# A nanobody against a phytase-like domain, mutation by mutation

A tryptophan stands out in the site we are looking at, set in a strand with aliphatic neighbours and a glutamate on the adjoining loop. The target is a phytase-like domain-containing protein from Enterobacterales, possibly one domain of it, and the binder is a nanobody. Every structure and effect described here is computed, not measured.

Target sequence: MQSTLDIDGKSKKQARFTRLVSFDPATGKTAMYGYPIDGEAYSKNSDAKIGDIVAIDNQHLLLIEQGTNKNDAMRNLVYKVDLRPATELSAFDKPGDYPEFDDKKTLAQRGIKLAAKSLVVDLRQLGWQQEKAEGLALIDNRMLAVTNDNDFGVKAVMQNPVEGKKRKDYRVTDQGTLTVDDKPVATTIGLKPLKKPEVDSELWIVTLAEPLK

Starting nanobody: QVQLQESGGGLVQAGGSLKLSCTASGLTSDINAMGWFRQIARKKREFVASIILSLGYTNYLDSVKGRFIISRDDAKNTLYLQMNSLKPEDTAVYYCAAAEVAIIRRDRMLADYWGQGTQVTVSS

This is the structural model for those sequences.
Amino acid sequence: MQSTLDIDGKSKKQARFTRLVSFDPATGKTAMYGYPIDGEAYSKNSDAKIGDIVAIDNQHLLLIEQGTNKNDAMRNLVYKVDLRPATELSAFDKPGDYPEFDDKKTLAQRGIKLAAKSLVVDLRQLGWQQEKAEGLALIDNRMLAVTNDNDFGVKAVMQNPVEGKKRKDYRVTDQGTLTVDDKPVATTIGLKPLKKPEVDSELWIVTLAEPLK
Amino acid sequence: QVQLQESGGGLVQAGGSLKLSCTASGLTSDINAMGWFRQIARKKREFVASIILSLGYTNYLDSVKGRFIISRDDAKNTLYLQMNSLKPEDTAVYYCAAAEVAIIRRDRMLADYWGQGTQVTVSS
Repeated sequence: MQSTLDIDGKSKKQARFTRLVSFDPATGKTAMYGYPIDGEAYSKNSDAKIGDIVAIDNQHLLLIEQGTNKNDAMRNLVYKVDLRPATELSAFDKPGDYPEFDDKKTLAQRGIKLAAKSLVVDLRQLGWQQEKAEGLALIDNRMLAVTNDNDFGVKAVMQNPVEGKKRKDYRVTDQGTLTVDDKPVATTIGLKPLKKPEVDSELWIVTLAEPLK
Repeated sequence: QVQLQESGGGLVQAGGSLKLSCTASGLTSDINAMGWFRQIARKKREFVASIILSLGYTNYLDSVKGRFIISRDDAKNTLYLQMNSLKPEDTAVYYCAAAEVAIIRRDRMLADYWGQGTQVTVSS
């Protein structure tokens, strides 16, 4: 979910956070966690959009929060999100019971905690000039790719792939390295453009000051 | 500190070839792209070619595509520009450049560091 909900078309109250939904394909189960929007930065919480999300590990992810702030300036921020403190929200599925509309005091009284976040990079400070950042990928523990064009085709390419294995056979460790059959491998992930970019399409490669994990 | 030093410039006849080199020192892991710009007398520097260091992806100015080849030595911090089928309009000071942010976009590089330049003169 990228923006606030209007539950039945009659509510005028804006949601104060949005839900991140995970899906476990092995069990078929979903889980929901509250993501705290930078509400003081925007005129309305619905002005904030989630541009893309990528997992670092089972408990941490990167996401892009973006939108026009109160002063009509664009924000494009990459956050590291920690899900560990967050309350699992699937049980809150009935109208009138959505914690998205609770203030901080009520959330605390209900024992509901949101995900933690920390700023990884401000794309505007780096010179990003496009309105939207639409694609996000991890290259490694300190390196990101960001694009303004979901159709700007980059392909993950295995470098030093294990003979006889496909991309689906690899797992990513908590340290950002790859395993096959639970054993470390020398394989790394590179990016290869699929086709010539459109005139205004950009892909940025950014090195972080701090490692992600 | 990132330092870039070009070499290999000189005088060449039209249709000839030159290979420019750029020796880099002080490169940090924050440098993600290198490339070449040129400055024709009394004009703005213009992008010529770039290479994304992590990917090997190359970009070229349309007018040099097919004639110029950017490459680098993986083991050394040395960037090359092989210039073939040179024309008098290629006469310029050629600059090596490095960038912290790599951009895959046609004919663009957001250069942060520059060399001192090397003169290439193509006679008719």

Numbering is sequential along each chain, with no antibody scheme. The tryptophan is the target's Trp204. At the start, the binder's CDR3 runs alongside it, with Ala102 and Ile104 pairing backbone to backbone with target Ile205 and Leu203. All mutations are in the binder, and each step is compared with the reference, meaning the best design so far.

## Step 1: asparagine 32 to threonine

Changing asparagine 32 to threonine in CDR1 is a wash for predicted binding. Asn32 hydrogen-bonds to target Thr207. Threonine keeps that bond, adds one to the same residue's backbone and packs against target Ile205. But the pose shifts, and contacts come and go elsewhere, including a loss of packing on target Pro193 and Phe152. The changes may simply cancel, and the starting design remains the reference.

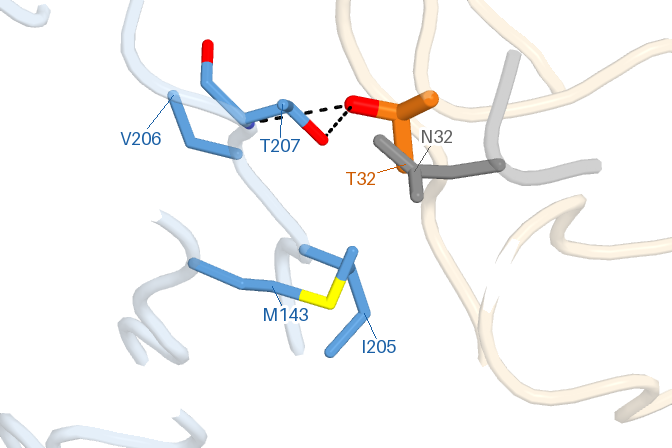
Asparagine 32 to threonine, with the old side chain gray, the new one orange, and target Met143, Ile205, Val206 and Thr207 blue. Only one of the repeated predictions is pictured each time, with dashes for its possible hydrogen bonds; the description keeps to bonds found in a majority of the models.

## Step 2: tyrosine 57 to arginine

With tyrosine 57 changed to arginine in CDR2, the model expects weaker binding. The tyrosine packs on target Pro193, while the variant cannot be placed with confidence. A positive charge may be unwelcome near target Lys195 and Lys196, though that is inference. We keep the tyrosine.

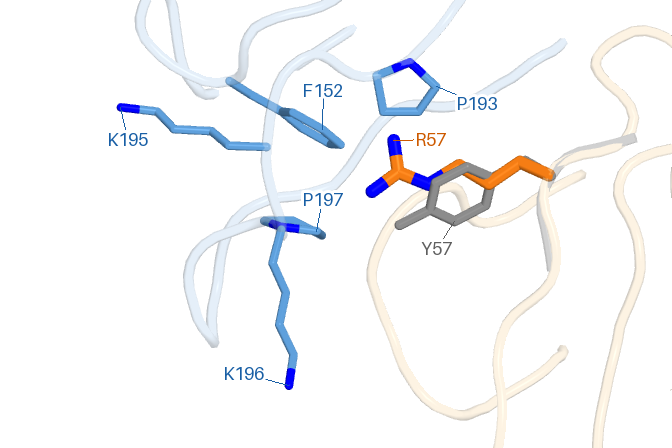
Tyrosine 57 to arginine, laid onto the earlier pose near target Pro193, Lys195 and Lys196.

## Step 3: leucine 55 to valine, tyrosine 57 to arginine

Pairing leucine 55 to valine with tyrosine 57 to arginine sends predicted binding downward. Leu55, also in CDR2, rests on target Leu191 and Ile205, which a shorter valine might struggle to reach. No reliable pose emerges, and since Arg57 is unfavorable alone, we learn little about the valine. Both are dropped.

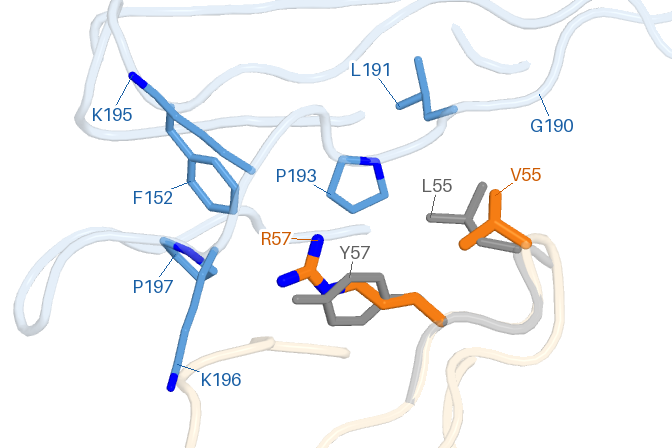
Leucine 55 to valine and tyrosine 57 to arginine, overlaid on the earlier pose by target Leu191 and Pro193.

## Step 4: asparagine 32 to histidine, arginine 105 to glutamate

Asparagine 32 to histidine with arginine 105 to glutamate yields a binder predicted to grip less firmly than the reference. Asn32 bonds to target Thr207, and Arg105 in CDR3 forms a salt bridge with target Glu202. Putting acid beside acid is a plausible cause, but the variant's pose is uncertain and the histidine could contribute. Neither is kept.

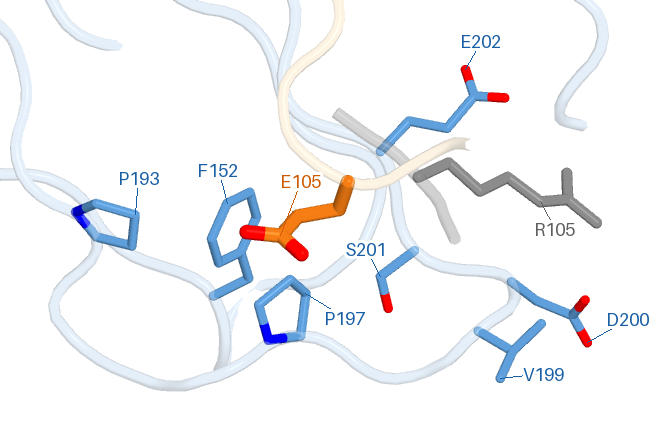
Arginine 105 to glutamate, near target Asp200, Ser201 and Glu202.

## Step 5: serine 29 to arginine, arginine 106 to histidine

For serine 29 to arginine with arginine 106 to histidine, the predicted outcome is a gain. In CDR1, Ser29 only grazes target Arg142 and Thr207, and its replacement brings a like charge close to Arg142. In CDR3, Arg106 lies against target Lys196, another like-charge pair, whereas histidine makes no consistent contact. Packing on target Pro193 and Phe152 is lost too.

Relief of the repulsion at Lys196 may help, but the contacts do not really explain the gain, and neither mutation is isolated. This variant becomes the reference.

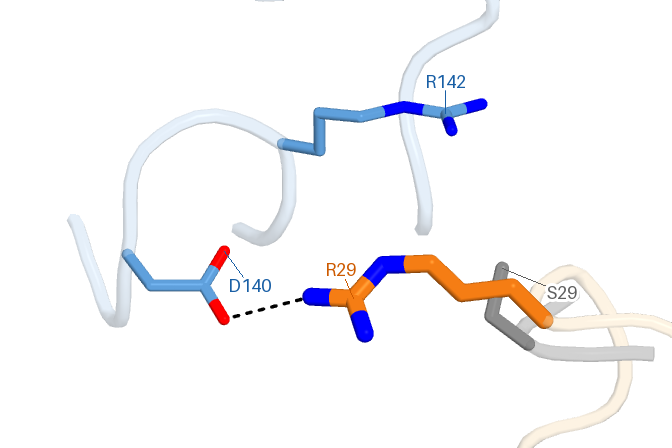
Serine 29 to arginine, beside target Asp140 and Arg142.

## Step 6: glutamate 100 to arginine, arginine 105 to asparagine

Given glutamate 100 to arginine and arginine 105 to asparagine, both in CDR3, the model expects improved binding. Glu100 hardly reaches target Ile205. Arginine, long enough to both pack and donate hydrogen bonds, lies on target Leu126 and bonds to the backbone of Gln125 in a helix.

Arg105, by now bridging to target Asp200 and Glu202, gives way to an asparagine with no stable contact, so those bridges appear dispensable here. The pose shifts, bringing binder Asp30 onto target Ala209, Ile104 onto Ile205 and His106 onto Asp200. The credit belongs to the pair, and both enter the reference.

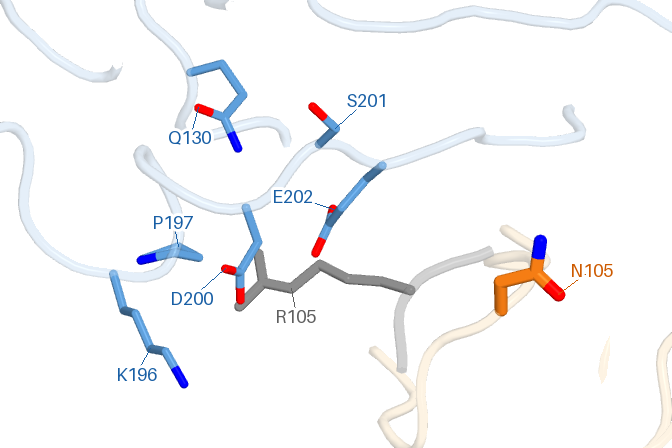
Arginine 105 to asparagine, near target Pro197, Asp200 and Glu202.

## Step 7: arginine 108 to phenylalanine

Changing arginine 108 to phenylalanine in CDR3 moves predicted binding sharply downward. Arg108 forms a salt bridge with target Glu202, which an aromatic ring cannot do, and the variant has no trustworthy pose. A hydrophobic group probably suits this charged spot poorly. Arginine stays.

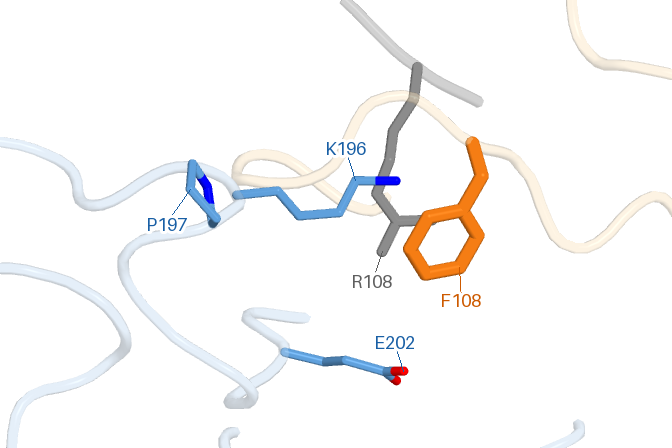
Arginine 108 to phenylalanine, near target Lys196, Pro197 and Glu202.

## Step 8: isoleucine 103 to lysine

Isoleucine 103 to lysine gives a binder expected to hold the target less firmly. This CDR3 isoleucine packs on target Glu202 and Trp204. Lysine still touches the tryptophan and makes a salt bridge to Glu202, but binder Arg108 loses its own. The lysine seems merely to take over a partner, while giving up a branched hydrophobic surface. It is not kept.

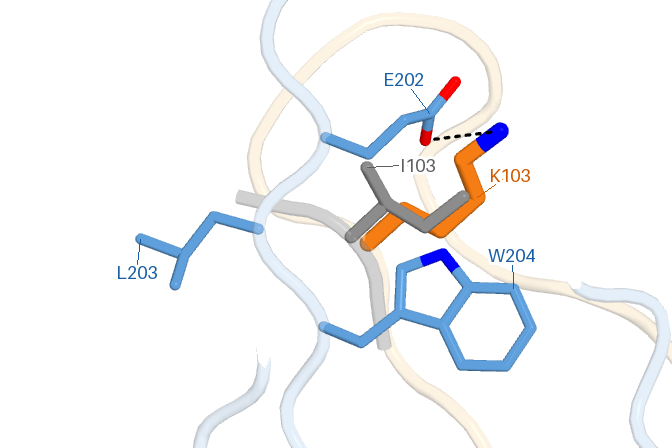
Isoleucine 103 to lysine, against target Glu202, Leu203 and Trp204.

## Step 9: arginine 108 to proline

The computed result of arginine 108 to proline is a large loss, and the reference stands. The model finds no convincing pose. Proline cannot replace the bridge to target Glu202, and its constrained backbone may also distort CDR3.

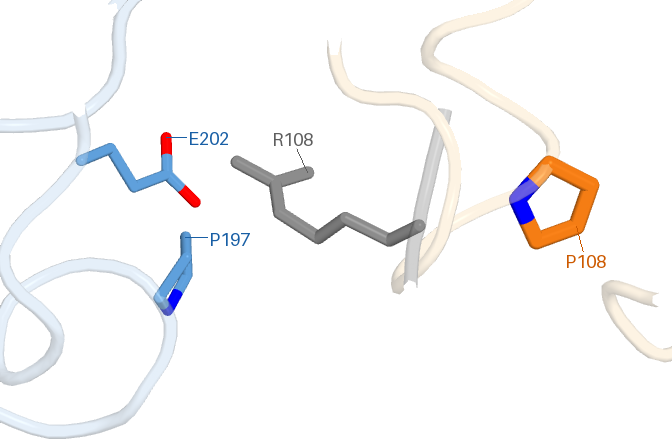
Arginine 108 to proline, laid onto the earlier pose near target Pro197 and Glu202.

## Step 10: arginine 100 to phenylalanine, leucine 110 to asparagine

With arginine 100 to phenylalanine and leucine 110 to asparagine, expected binding is greatly diminished. Phenylalanine cannot make Arg100's hydrogen bond to target Gln125, and asparagine is a polar substitute for Leu110, which packs from CDR3 onto target Gly127 and Trp204. Either could be responsible, and no dependable pose helps us decide. Both are discarded.

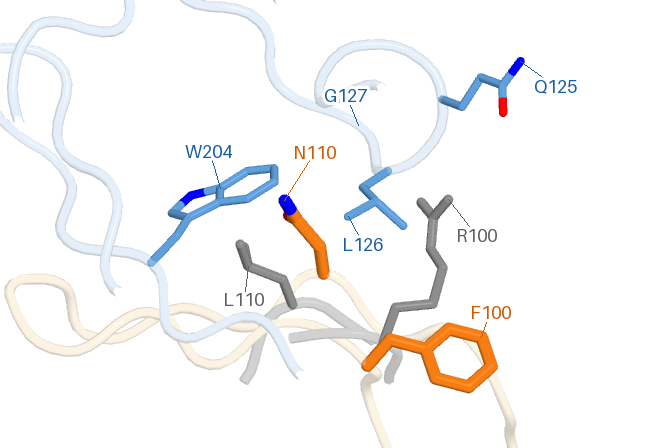
Arginine 100 to phenylalanine and leucine 110 to asparagine, by target Gln125, Leu126, Gly127 and Trp204.

## Step 11: arginine 100 to lysine, leucine 110 to phenylalanine

For arginine 100 to lysine with leucine 110 to phenylalanine, predicted binding points steeply down. The pose is again unresolved, although the charge facing the target helix and the hydrophobicity facing Trp204 are both preserved. That suggests shape matters at one or both positions. The reference is unchanged.

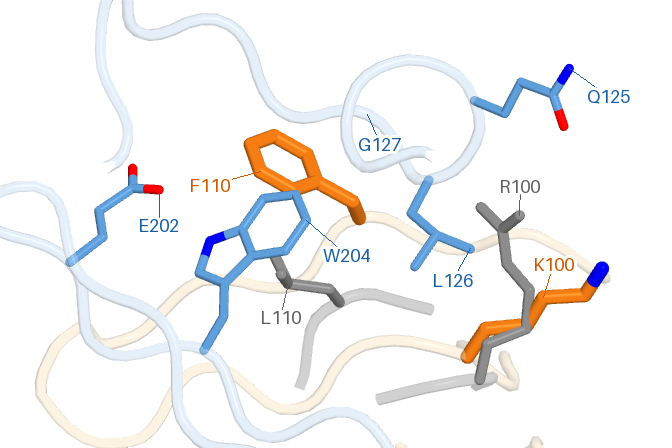
Leucine 110 to phenylalanine and arginine 100 to lysine, by target Gln125, Leu126, Gly127 and Trp204.

## Step 12: aspartate 30 to tyrosine, serine 54 to tyrosine

Aspartate 30 to tyrosine with serine 54 to tyrosine produces a binder modelled to grip far less firmly. In CDR1, Asp30 rests on target Ala209, while Tyr30 spreads over Thr207, Leu208 and Ala209 and bonds to the Ala209 backbone. In CDR2, Ser54 touches target Met143, and Tyr54 adds Ile139 and Leu191.

Meanwhile binder Arg100 leaves target Leu126, and His106 leaves Asp200. Perhaps the rings gain their local contacts by unseating CDR3. Neither is carried forward.

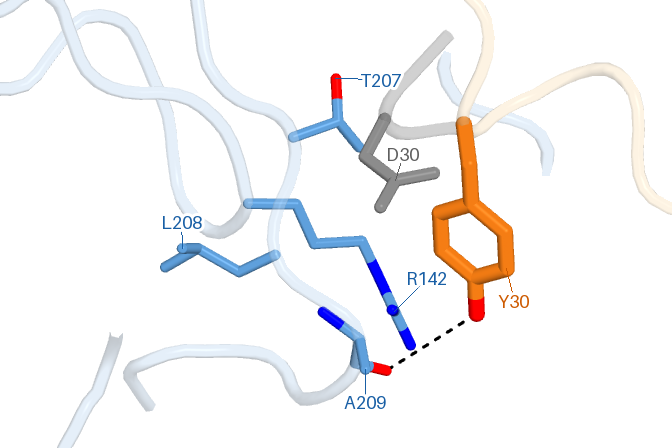
Aspartate 30 to tyrosine near target Thr207, Leu208 and Ala209, with the old binder laid onto the new pose.

## Step 13: valine 101 to alanine, arginine 108 to glutamine

Valine 101 to alanine with arginine 108 to glutamine comes out as a predicted loss, and neither is retained. In CDR3, Val101 spans target Leu126 and Trp204, whereas the smaller alanine reaches only the tryptophan. Gln108 gives up the bridge to target Glu202 and finds no lasting partner. The drop is milder than with phenylalanine or proline at 108, so the missing bridge is probably only part of their problem.

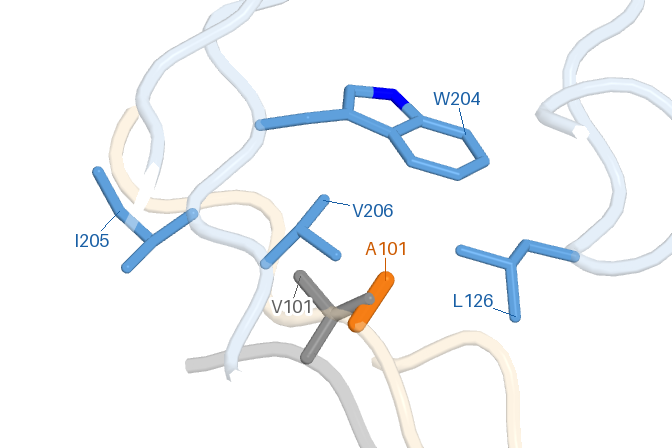
Valine 101 to alanine, near target Leu126 and Trp204.

## Step 14: valine 101 to isoleucine, isoleucine 103 to proline

Given valine 101 to isoleucine and isoleucine 103 to proline, the model expects much weaker binding. Both original residues pack on target Trp204, and the variant lacks a credible pose. I suspect the proline, which falls between the backbone-paired Ala102 and Ile104, but the larger residue at 101 could also crowd the site. The reference holds.

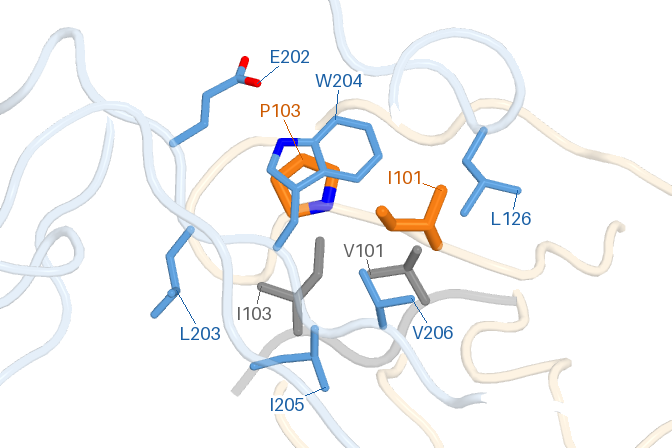
Valine 101 to isoleucine and isoleucine 103 to proline, near target Leu126, Glu202 and Trp204.

## Step 15: aspartate 30 to tryptophan

Changing aspartate 30 to tryptophan drives predicted binding far downward. For all its size, tryptophan packs on just the same target Ala209. Binder Arg29 stops packing on target Arg142, Ile104 on Ile205 and His106 on Asp200. As with Tyr30, bulk here appears to disturb the fit elsewhere, so aspartate stays.

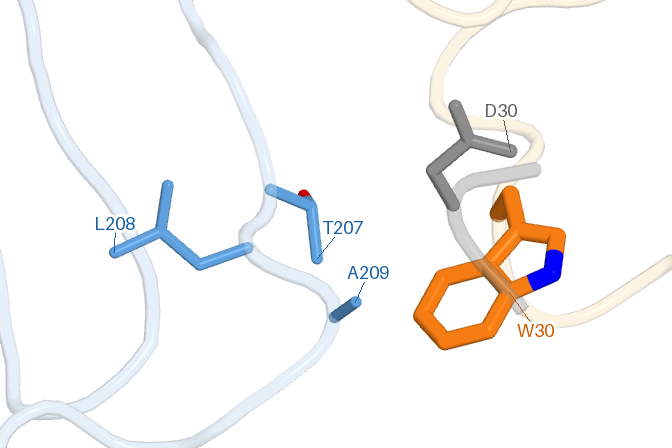
Aspartate 30 to tryptophan, beside target Thr207, Leu208 and Ala209.

## Step 16: arginine 108 to lysine, leucine 110 to valine

Arginine 108 to lysine with leucine 110 to valine leaves a binder whose predicted grip is much looser. Lysine preserves the salt bridge to target Glu202. Valine loses leucine's packing on target Trp204 and merely brushes Leu126 and Gly127. That points toward position 110, although the lysine is never tested alone. Both are set aside.

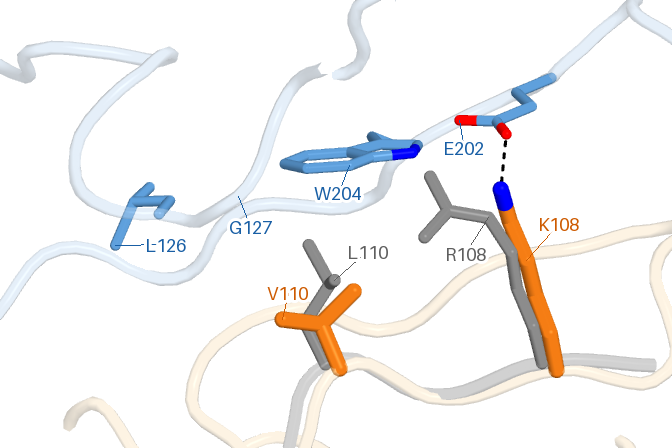
Leucine 110 to valine and arginine 108 to lysine near target Glu202 and Trp204, with the old binder laid onto the new pose.

## Step 17: asparagine 32 to threonine

Against the present reference, asparagine 32 to threonine is a large predicted gain. Asn32 packs on and bonds to target Thr207. Threonine, offering both a hydroxyl and a methyl, bonds to the side chain and backbone of Thr207 and packs on Ile205. Binder Arg29 now packs on target Ala209 and bonds to its backbone. Leu55 replaces Ser54 against target Met143, and His106 leaves Asp200.

Threonine's own contacts match those of step 1, so the difference presumably lies in the mutations adopted since, perhaps Arg29. This variant becomes the reference.

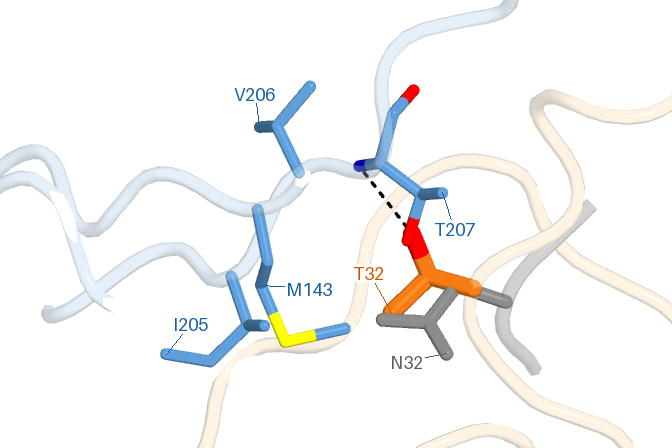
Asparagine 32 to threonine, with target Met143, Ile205, Val206 and Thr207.

## The final design

The step 17 variant is the best overall, with a confidently modelled interface and predicted binding far above the start. It carries serine 29 to arginine, asparagine 32 to threonine, glutamate 100 to arginine, arginine 105 to asparagine and arginine 106 to histidine.

Final nanobody: QVQLQESGGGLVQAGGSLKLSCTASGLTRDITAMGWFRQIARKKREFVASIILSLGYTNYLDSVKGRFIISRDDAKNTLYLQMNSLKPEDTAVYYCAAARVAIINHDRMLADYWGQGTQVTVSS

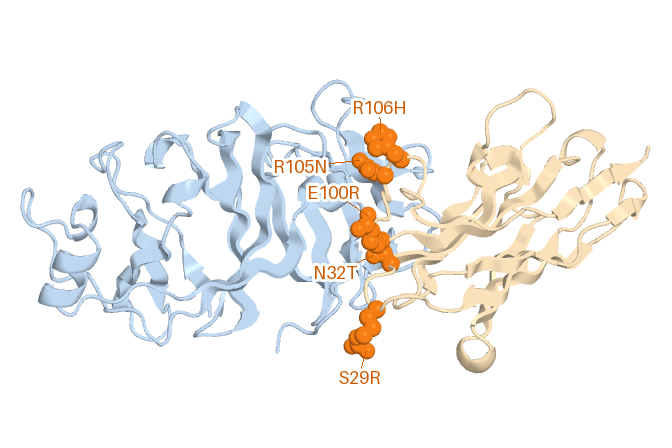
The final complex, with the target pale blue, the binder pale orange and the side chains that differ from the start as orange spheres.

## What this target wants

The predictions favor a CDR3 that pairs with the target strand through binder Ala102 and Ile104, and surrounds target Trp204 with aliphatic side chains: Val101, Ile103 and Leu110. They also favor Arg100 against target Leu126, and neutral polar residues at 105 and 106, which in the final model bond to the backbone of target Ser201. The choices at 100, 105 and 106 were all made in pairs. Arginine remains preferred at 108, although its salt bridge is not among the final contacts.

In CDR1, the preference is for threonine at 32 against target Ile205 and Thr207, in a background that includes Arg29 reaching Ala209. In CDR2, Leu55 supplies hydrophobic packing on target Met143.

The models argue against large aromatics at 30, arginine at 57, lysine or proline at 103, and phenylalanine or proline at 108. Every variant that alters Leu110 also fares much worse. An added contact or salt bridge is worth checking against what it displaces elsewhere.